An antibody Fv against a ribonuclease P protein

The starting design is an antibody Fv that sits with loops from both chains against the ribonuclease P protein component of Magnetococcales. The structures are modelled, and every effect on binding is a computed judgement of the interface, not a measurement.

Target: MQRDASFPRSSRILDGAEFKLVTSSGRKLGGRFFLLFARQVPLERSRLGITVSRKVGNAVVRNRIKRHLREFFRRQRPLLQRGYDWVVIARPQAGGAVAAGLQQDLVKLFAGFVHRD

Starting design: VH: QVQLKESGPGLVAPSQSLSITCTVSGFSLSDSILHWVRQPPGKGLEWLGVIWINGSAYYNSALMSRVSISKDNSKSQVFLKMKSLQTDDTAMYYCARMFAYDPDEDEDTDYWGQGTSVTVSS VL: QAVVTQESALTTSPGETVTLTCRSSTGDDQYPLDANWVQEKPDHLFTGLIGGMNDRAPGVPARFSGSLIGDKAALTITGAQTEDEAIYFCALEYGNIWVFGGGTKLTVL

Modelled complex:
Amino acid sequence: MQRDASFPRSSRILDGAEFKLVTSSGRKLGGRFFLLFARQVPLERSRLGITVSRKVGNAVVRNRIKRHLREFFRRQRPLLQRGYDWVVIARPQAGGAVAAGLQQDLVKLFAGFVHRD
Amino acid sequence: QVQLKESGPGLVAPSQSLSITCTVSGFSLSDSILHWVRQPPGKGLEWLGVIWINGSAYYNSALMSRVSISKDNSKSQVFLKMKSLQTDDTAMYYCARMFAYDPDEDEDTDYWGQGTSVTVSS
Amino acid sequence: QAVVTQESALTTSPGETVTLTCRSSTGDDQYPLDANWVQEKPDHLFTGLIGGMNDRAPGVPARFSGSLIGDKAALTITGAQTEDEAIYFCALEYGNIWVFGGGTKLTVL
Repeated sequence: MQRDASFPRSSRILDGAEFKLVTSSGRKLGGRFFLLFARQVPLERSRLGITVSRKVGNAVVRNRIKRHLREFFRRQRPLLQRGYDWVVIARPQAGGAVAAGLQQDLVKLFAGFVHRD
Repeated sequence: QVQLKESGPGLVAPSQSLSITCTVSGFSLSDSILHWVRQPPGKGLEWLGVIWINGSAYYNSALMSRVSISKDNSKSQVFLKMKSLQTDDTAMYYCARMFAYDPDEDEDTDYWGQGTSVTVSS
Repeated sequence: QAVVTQESALTTSPGETVTLTCRSSTGDDQYPLDANWVQEKPDHLFTGLIGGMNDRAPGVPARFSGSLIGDKAALTITGAQTEDEAIYFCALEYGNIWVFGGGTKLTVL
């Protein structure tokens, strides 16, 4: 019944140049199923760019992965440090992963950005 | 057409410094990542360092006290400087564009320069 | 400090499928972000083959494909050709640095 309707445009990186800036600078972390790029920004905001290439699978598979990422970020945003632009890129093997594996990988990747207190 | 061309001194005396310039064309240096790599005679490749689009540089940990990478976007040039050269720094030196994943840009591909030979000898 | 290991040499025949491997010493502690594959032919001719999440570089034949799963990268040549005889280097990316393997000499008989 529910859909991933709660990921507003103001929280997305939609400009290709900004996307490239994040992936070409800042911190990089590698997970089993995802890559995480994080660039600290001067402003108090947090944005997310998501890339799931055709190598991950067909449109149904890719949309499932995107939905998991958006839902993960929606739930985690209040717990994360502010002032970051993030890009998450799905590795091809993410298409075959079960939801628990995707979740565990994302938790590990974002662990260092969790806000304390 | 994408081109990367290295220009260096050829011969350097021990304990002296090395300066190599990579001149690029066919792409914008200001939004590209460039690497320096060397190959000693008869040996494999050794990564020296990278310079990111924002000008930040990162280096091979074994060499970072001796290596410096910088660039001038207006001149489309990337610079490698190494100090305290020894004979085992003799190598072919390359600049290369090794791309990170970019789903919006199919033109960000891996390109290598032809290399420049550097011999460290008295 | 990460070490990247490749086979020192492999032999194949024209038309065969051969897989070159590239393994990180980091195991599950740190997964490499990317793997680049570079071909060296005589007279120091370096050609980039695979990079950017296993994409082929322009002009690279479709018989070359790459994968990176966990701590292991692979380059597969499906239907090897005699001109594929070369030395193949992989480089694994860790954060902001790259580490090359020692290279694999591929002989095609």

Binder residues carry H: or L: for the heavy or light chain, numbered sequentially along each; target residues have no prefix. The heavy chain meets the helix bearing K20 and S24, while its third loop reaches F19, T51 and I89. The light chain lies across K28, L29 and L35 on the strands and the G31–R32 loop, with salt bridges to K28 and K55.

The first candidate, H:Y101E/L:Y31A, has weaker predicted binding than the start. The heavy-chain tyrosine rests on I89 and the light-chain one on G31 and R32. Without them the Fv has no reliable placement, perhaps for lack of aromatic packing.

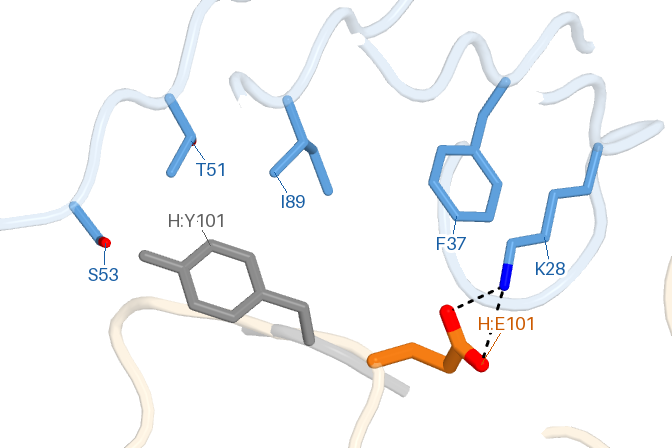
H:Y101E near K28, F37, T51, S53 and I89, with the old side chain gray, the new one orange and target residues blue. These views use one predicted model apiece and draw its polar contacts as dashes; only those that persist from model to model count as bonds in the text.

With L:N96L, computed binding goes down. This CDR-L3 asparagine only grazes G26 and K28, yet leucine leaves the pose uncertain. Such light contacts do little to explain the loss.

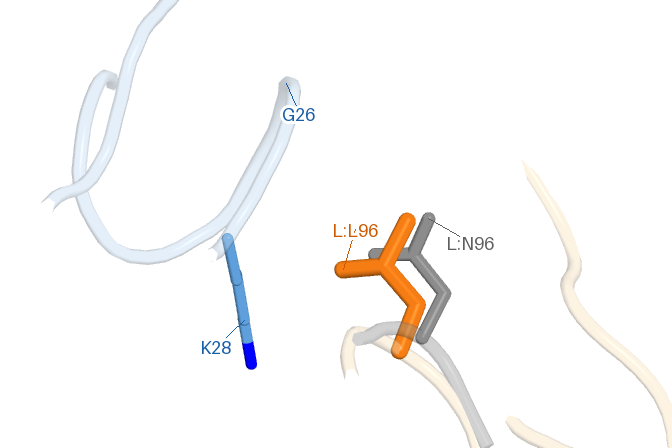
L:N96L overlaid on the earlier pose, beside target G26 and K28.

H:Y101N/L:N96D underperforms in silico. It removes the ring against I89 and puts an acid where asparagine brushed K28. No dependable pose emerges, and the two effects cannot be separated.

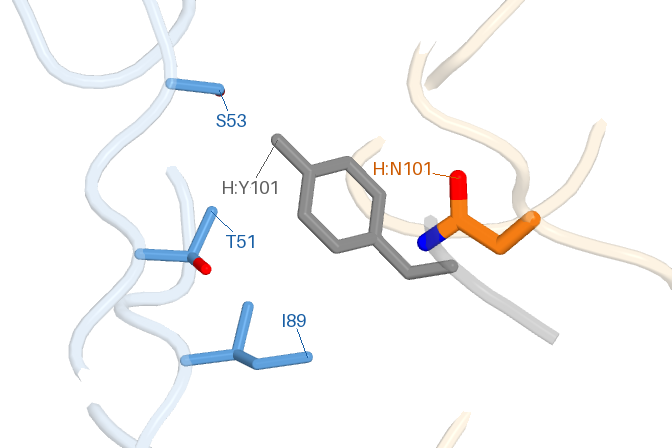
H:Y101N overlaid on the earlier pose, with target T51, S53 and I89.

For H:D104L/L:N54T, predicted binding is weaker, so the start remains the running best. The CDR-H3 aspartate has no consistent partner, while L:N54 in CDR-L2 makes a backbone hydrogen bond with K55. The variant's placement is too uncertain to reveal a cause.

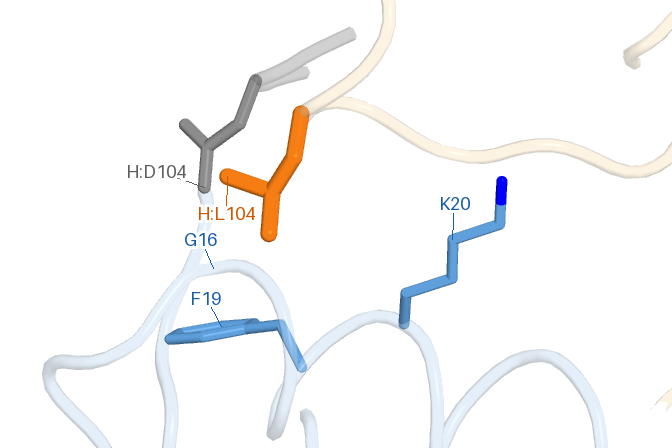
H:D104L with target G16, F19 and K20.

With H:D102G/L:L33V, computed binding goes up sharply, and this becomes the running best. Glycine in CDR-H3 lightly touches F19 and T51, where aspartate had no lasting contact. Valine in CDR-L1 keeps leucine's packing on K28, L29 and L35. Elsewhere, H:W52 gains G26 and H:P103 gains G16. The smaller residues may let the loops settle closer, though neither change can take the credit alone.

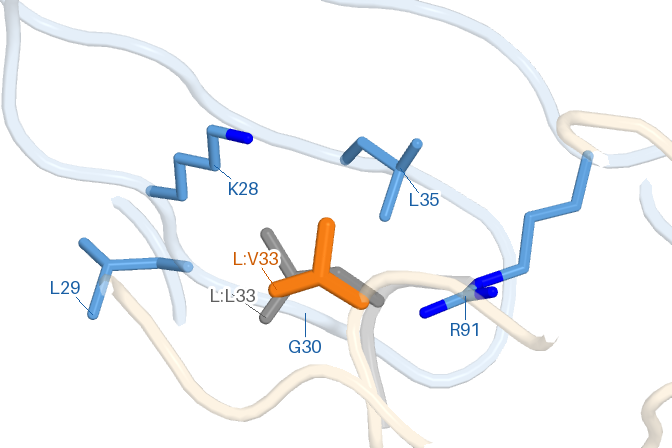
L:L33V among target K28, L29, G30, L35 and R91.

H:G102E/L:N54R gives weaker predicted binding than the new running best. Glutamate loses glycine's light contacts, and arginine leaves K55 to lie against P92 and hydrogen bond with Q93. The Fv shifts, gaining a backbone hydrogen bond between L:D28 and K108 but losing that between H:D31 and K20, along with H:W52's packing on S25 and G26. Repulsion between arginine and K55 may contribute.

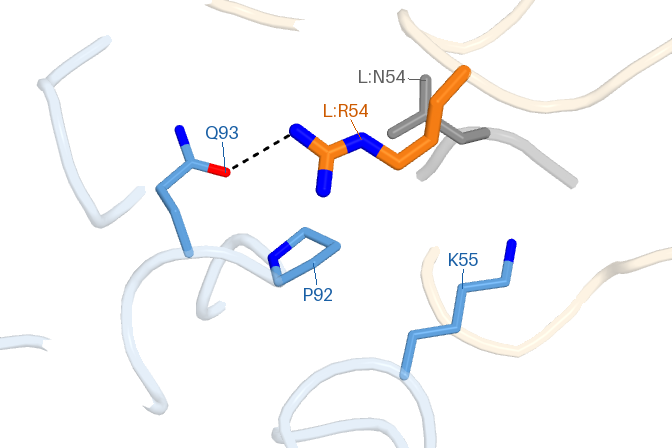
L:N54R with target K55, P92 and Q93.

L:N54D outperforms the running best in silico and is carried forward. Asparagine's backbone hydrogen bond gives way to packing and a salt bridge with K55. With L:D55 next door, an acidic patch now faces the lysine, a plausible source of the gain.

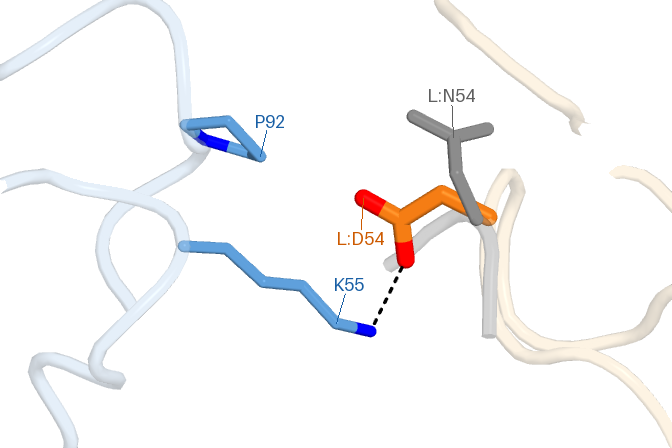
L:N54D beside target K55 and P92.

Computed binding goes down with L:Y31R/L:E93D. Arginine fails to keep tyrosine's hold on G31 and R32, perhaps because it faces another positive charge. The shorter acid in CDR-L3 retains the K28 salt bridge but loses its packing there. Nearby, the backbone hydrogen bond with R91 passes from L:P32 to L:V33, which gains G30 and loses F37.

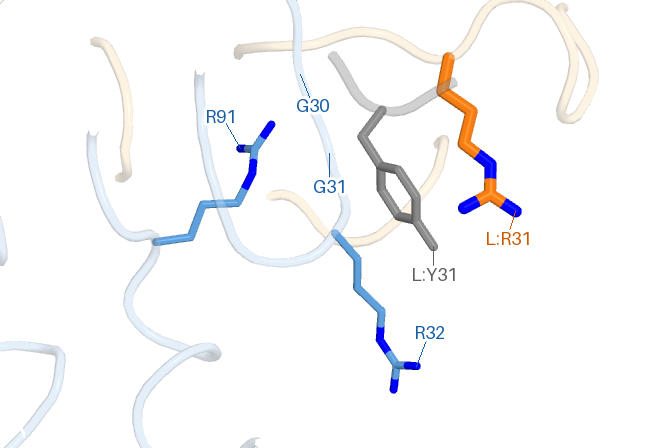
L:Y31R with target G30, G31, R32 and R91.

H:N54D leaves predicted binding about the same and is not kept. Both residues at this CDR-H2 position lean on S25. Aspartate adds a backbone hydrogen bond there but, unlike its light-chain counterpart, forms no salt bridge.

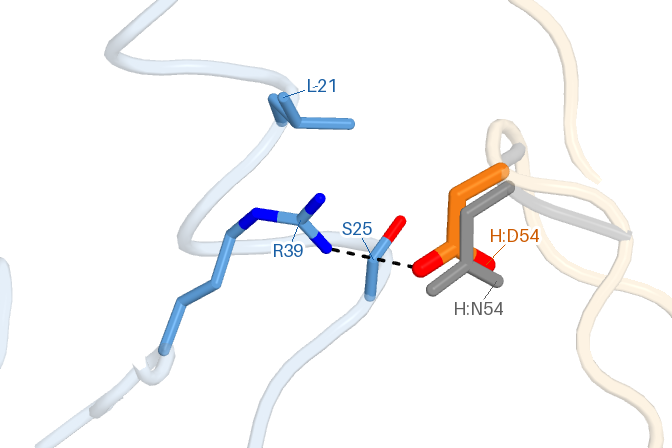
H:N54D near target L21, S25 and R39.

L:Y31L/L:N96V underperforms by a wide margin in silico. Leucine still covers G31 and R32, but valine loses the faint contact with G26 and K28, and the Fv moves. These local differences hardly account for so large a drop.

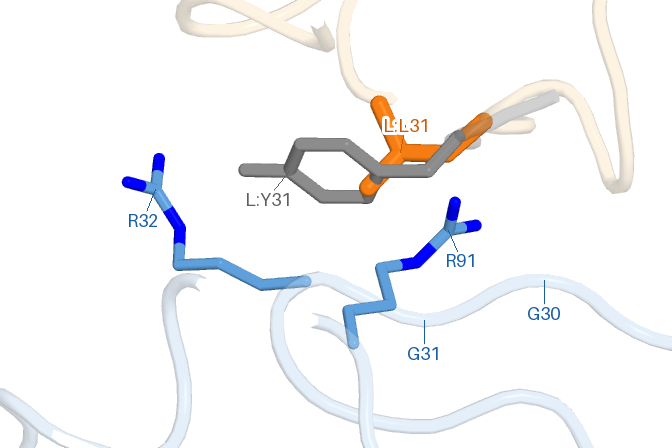
L:Y31L with target G30, G31, R32 and R91.

Predicted binding is far weaker for H:Y101F/L:Y31N. In the running best, H:Y101 nestles against T23, L35, F37 and I89 and makes a backbone hydrogen bond with T23. Phenylalanine removes only its hydroxyl, while asparagine takes the light-chain ring away from G31 and R32. The resulting pose is unreliable, and either change could be responsible.

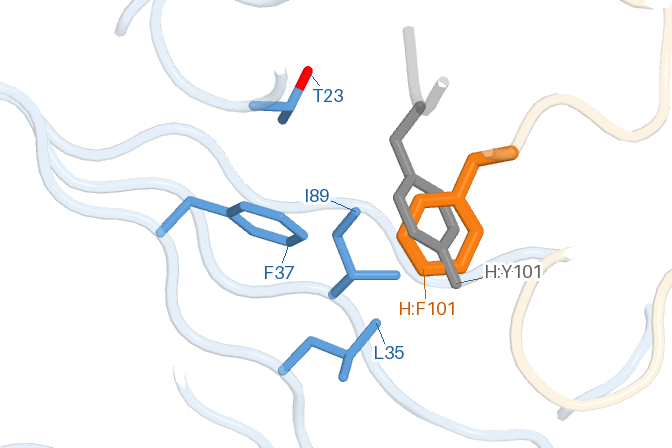
H:Y101F overlaid on the earlier pose, among target T23, L35, F37 and I89.

With H:P103A/L:V33T, computed binding goes down. Alanine keeps proline's contact with F19 but loses G16. Threonine touches K28, L29 and L35, whereas valine in the running best touches K28, L29 and F37. A looser CDR-H3 or a hydroxyl on a greasy patch could explain the cost.

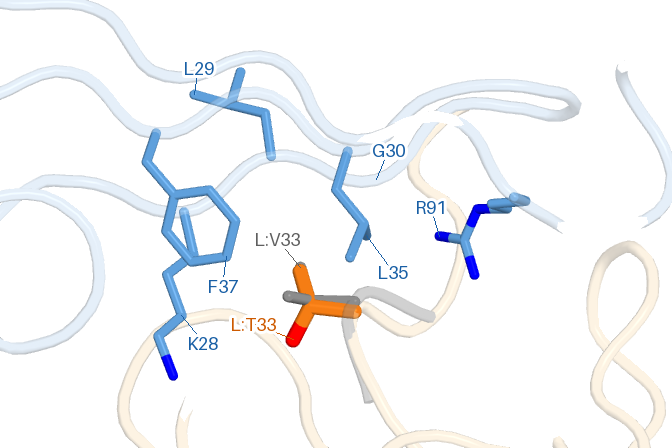
L:V33T among target K28, L29, G30, L35, F37 and R91.

H:I53L/L:Y31Q makes predicted binding much weaker. It reshapes the CDR-H2 side chain resting on S24 and puts a flexible amide in place of the ring on G31 and R32, leaving no trustworthy pose. Losing L:Y31 is a recurring suspect, although it has not been changed alone.

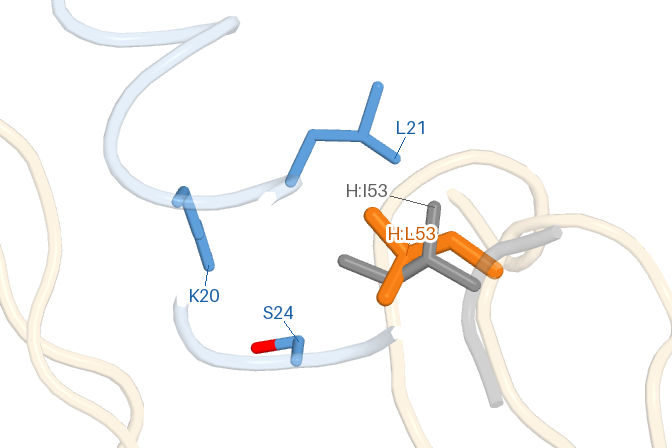
H:I53L overlaid on the earlier pose, beside target K20, L21 and S24.

Computed binding is essentially unchanged by H:W52H/L:N96G, and the running best stands. Tryptophan spreads over S24, S25 and G26; histidine touches only S24 but hydrogen bonds to its backbone. Glycine just brushes K28, H:N54 picks up L21, and L:E93 loses its packing on K28. The gains and losses may cancel.

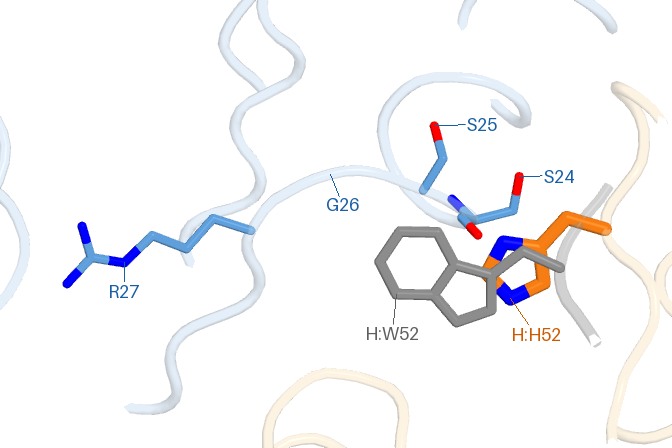
H:W52H with target S24, S25, G26 and R27.

L:D54L underperforms in silico. Leucine gives up the salt bridge and packing with K55 and rests on P92 instead. This single change supports the idea that charge pairing matters more here than hydrophobic contact.

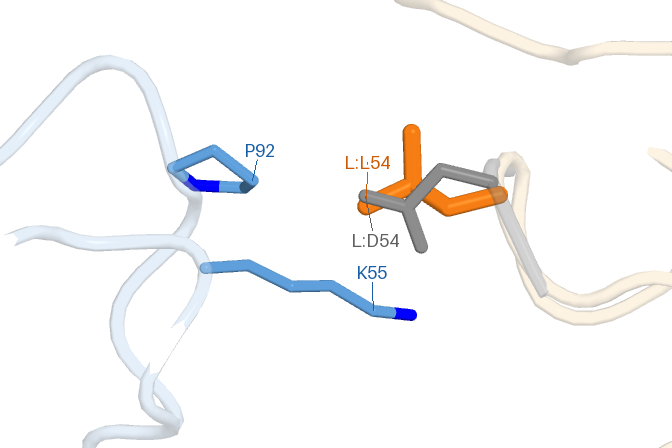
L:D54L beside target K55 and P92.

For H:W52N/L:G95N, predicted binding is stronger, and both changes are kept. H:N52 trades tryptophan's broad coverage for packing on S24 and a hydrogen bond to its backbone. In CDR-L3, where glycine only skimmed K28, L:N95 bonds to that residue's backbone. Its neighbour L:N96 now hydrogen bonds to the G26 backbone and to K28, also packing against the lysine. Histidine made similar S24 contacts without a net gain, which points toward CDR-L3, but no candidate isolates its contribution.

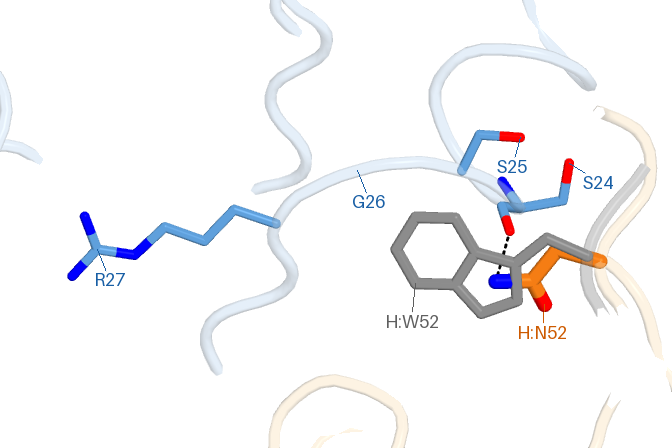
H:W52N with target S24, S25, G26 and R27.

That candidate is the overall best, carrying H:W52N/H:D102G/L:L33V/L:N54D/L:G95N. Its interface is confidently modelled, and its predicted binding is far stronger than the start's.

Final design: VH: QVQLKESGPGLVAPSQSLSITCTVSGFSLSDSILHWVRQPPGKGLEWLGVININGSAYYNSALMSRVSISKDNSKSQVFLKMKSLQTDDTAMYYCARMFAYGPDEDEDTDYWGQGTSVTVSS VL: QAVVTQESALTTSPGETVTLTCRSSTGDDQYPVDANWVQEKPDHLFTGLIGGMDDRAPGVPARFSGSLIGDKAALTITGAQTEDEAIYFCALEYNNIWVFGGGTKLTVL

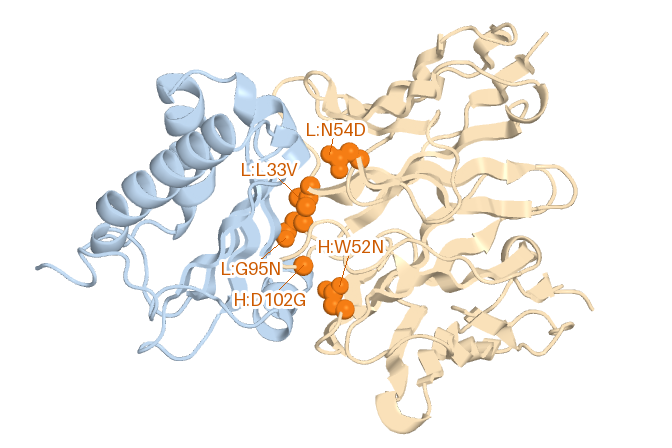
The whole final complex, with the target pale blue, the binder pale orange and side chains that differ from the start as orange spheres.

Against this target, the predictions favor acids facing the lysines: L:D54 and L:D55 at K55, L:E93 at K28, and H:D108 at K20. They favor hydrophobic cover for the strands around L35 and F37, supplied by H:Y101 and a compact L:V33, with L:Y31 on the G31–R32 loop and H:G102 and H:P103 near F19. Along S24 to K28, they favor small hydrogen-bonding side chains, namely asparagines at H:52, L:95 and L:96. They argue against arginine or leucine at L:54, aliphatic side chains such as leucine or valine at L:96, and replacing either tyrosine or H:P103, though the evidence on the tyrosines and proline comes entirely from paired changes.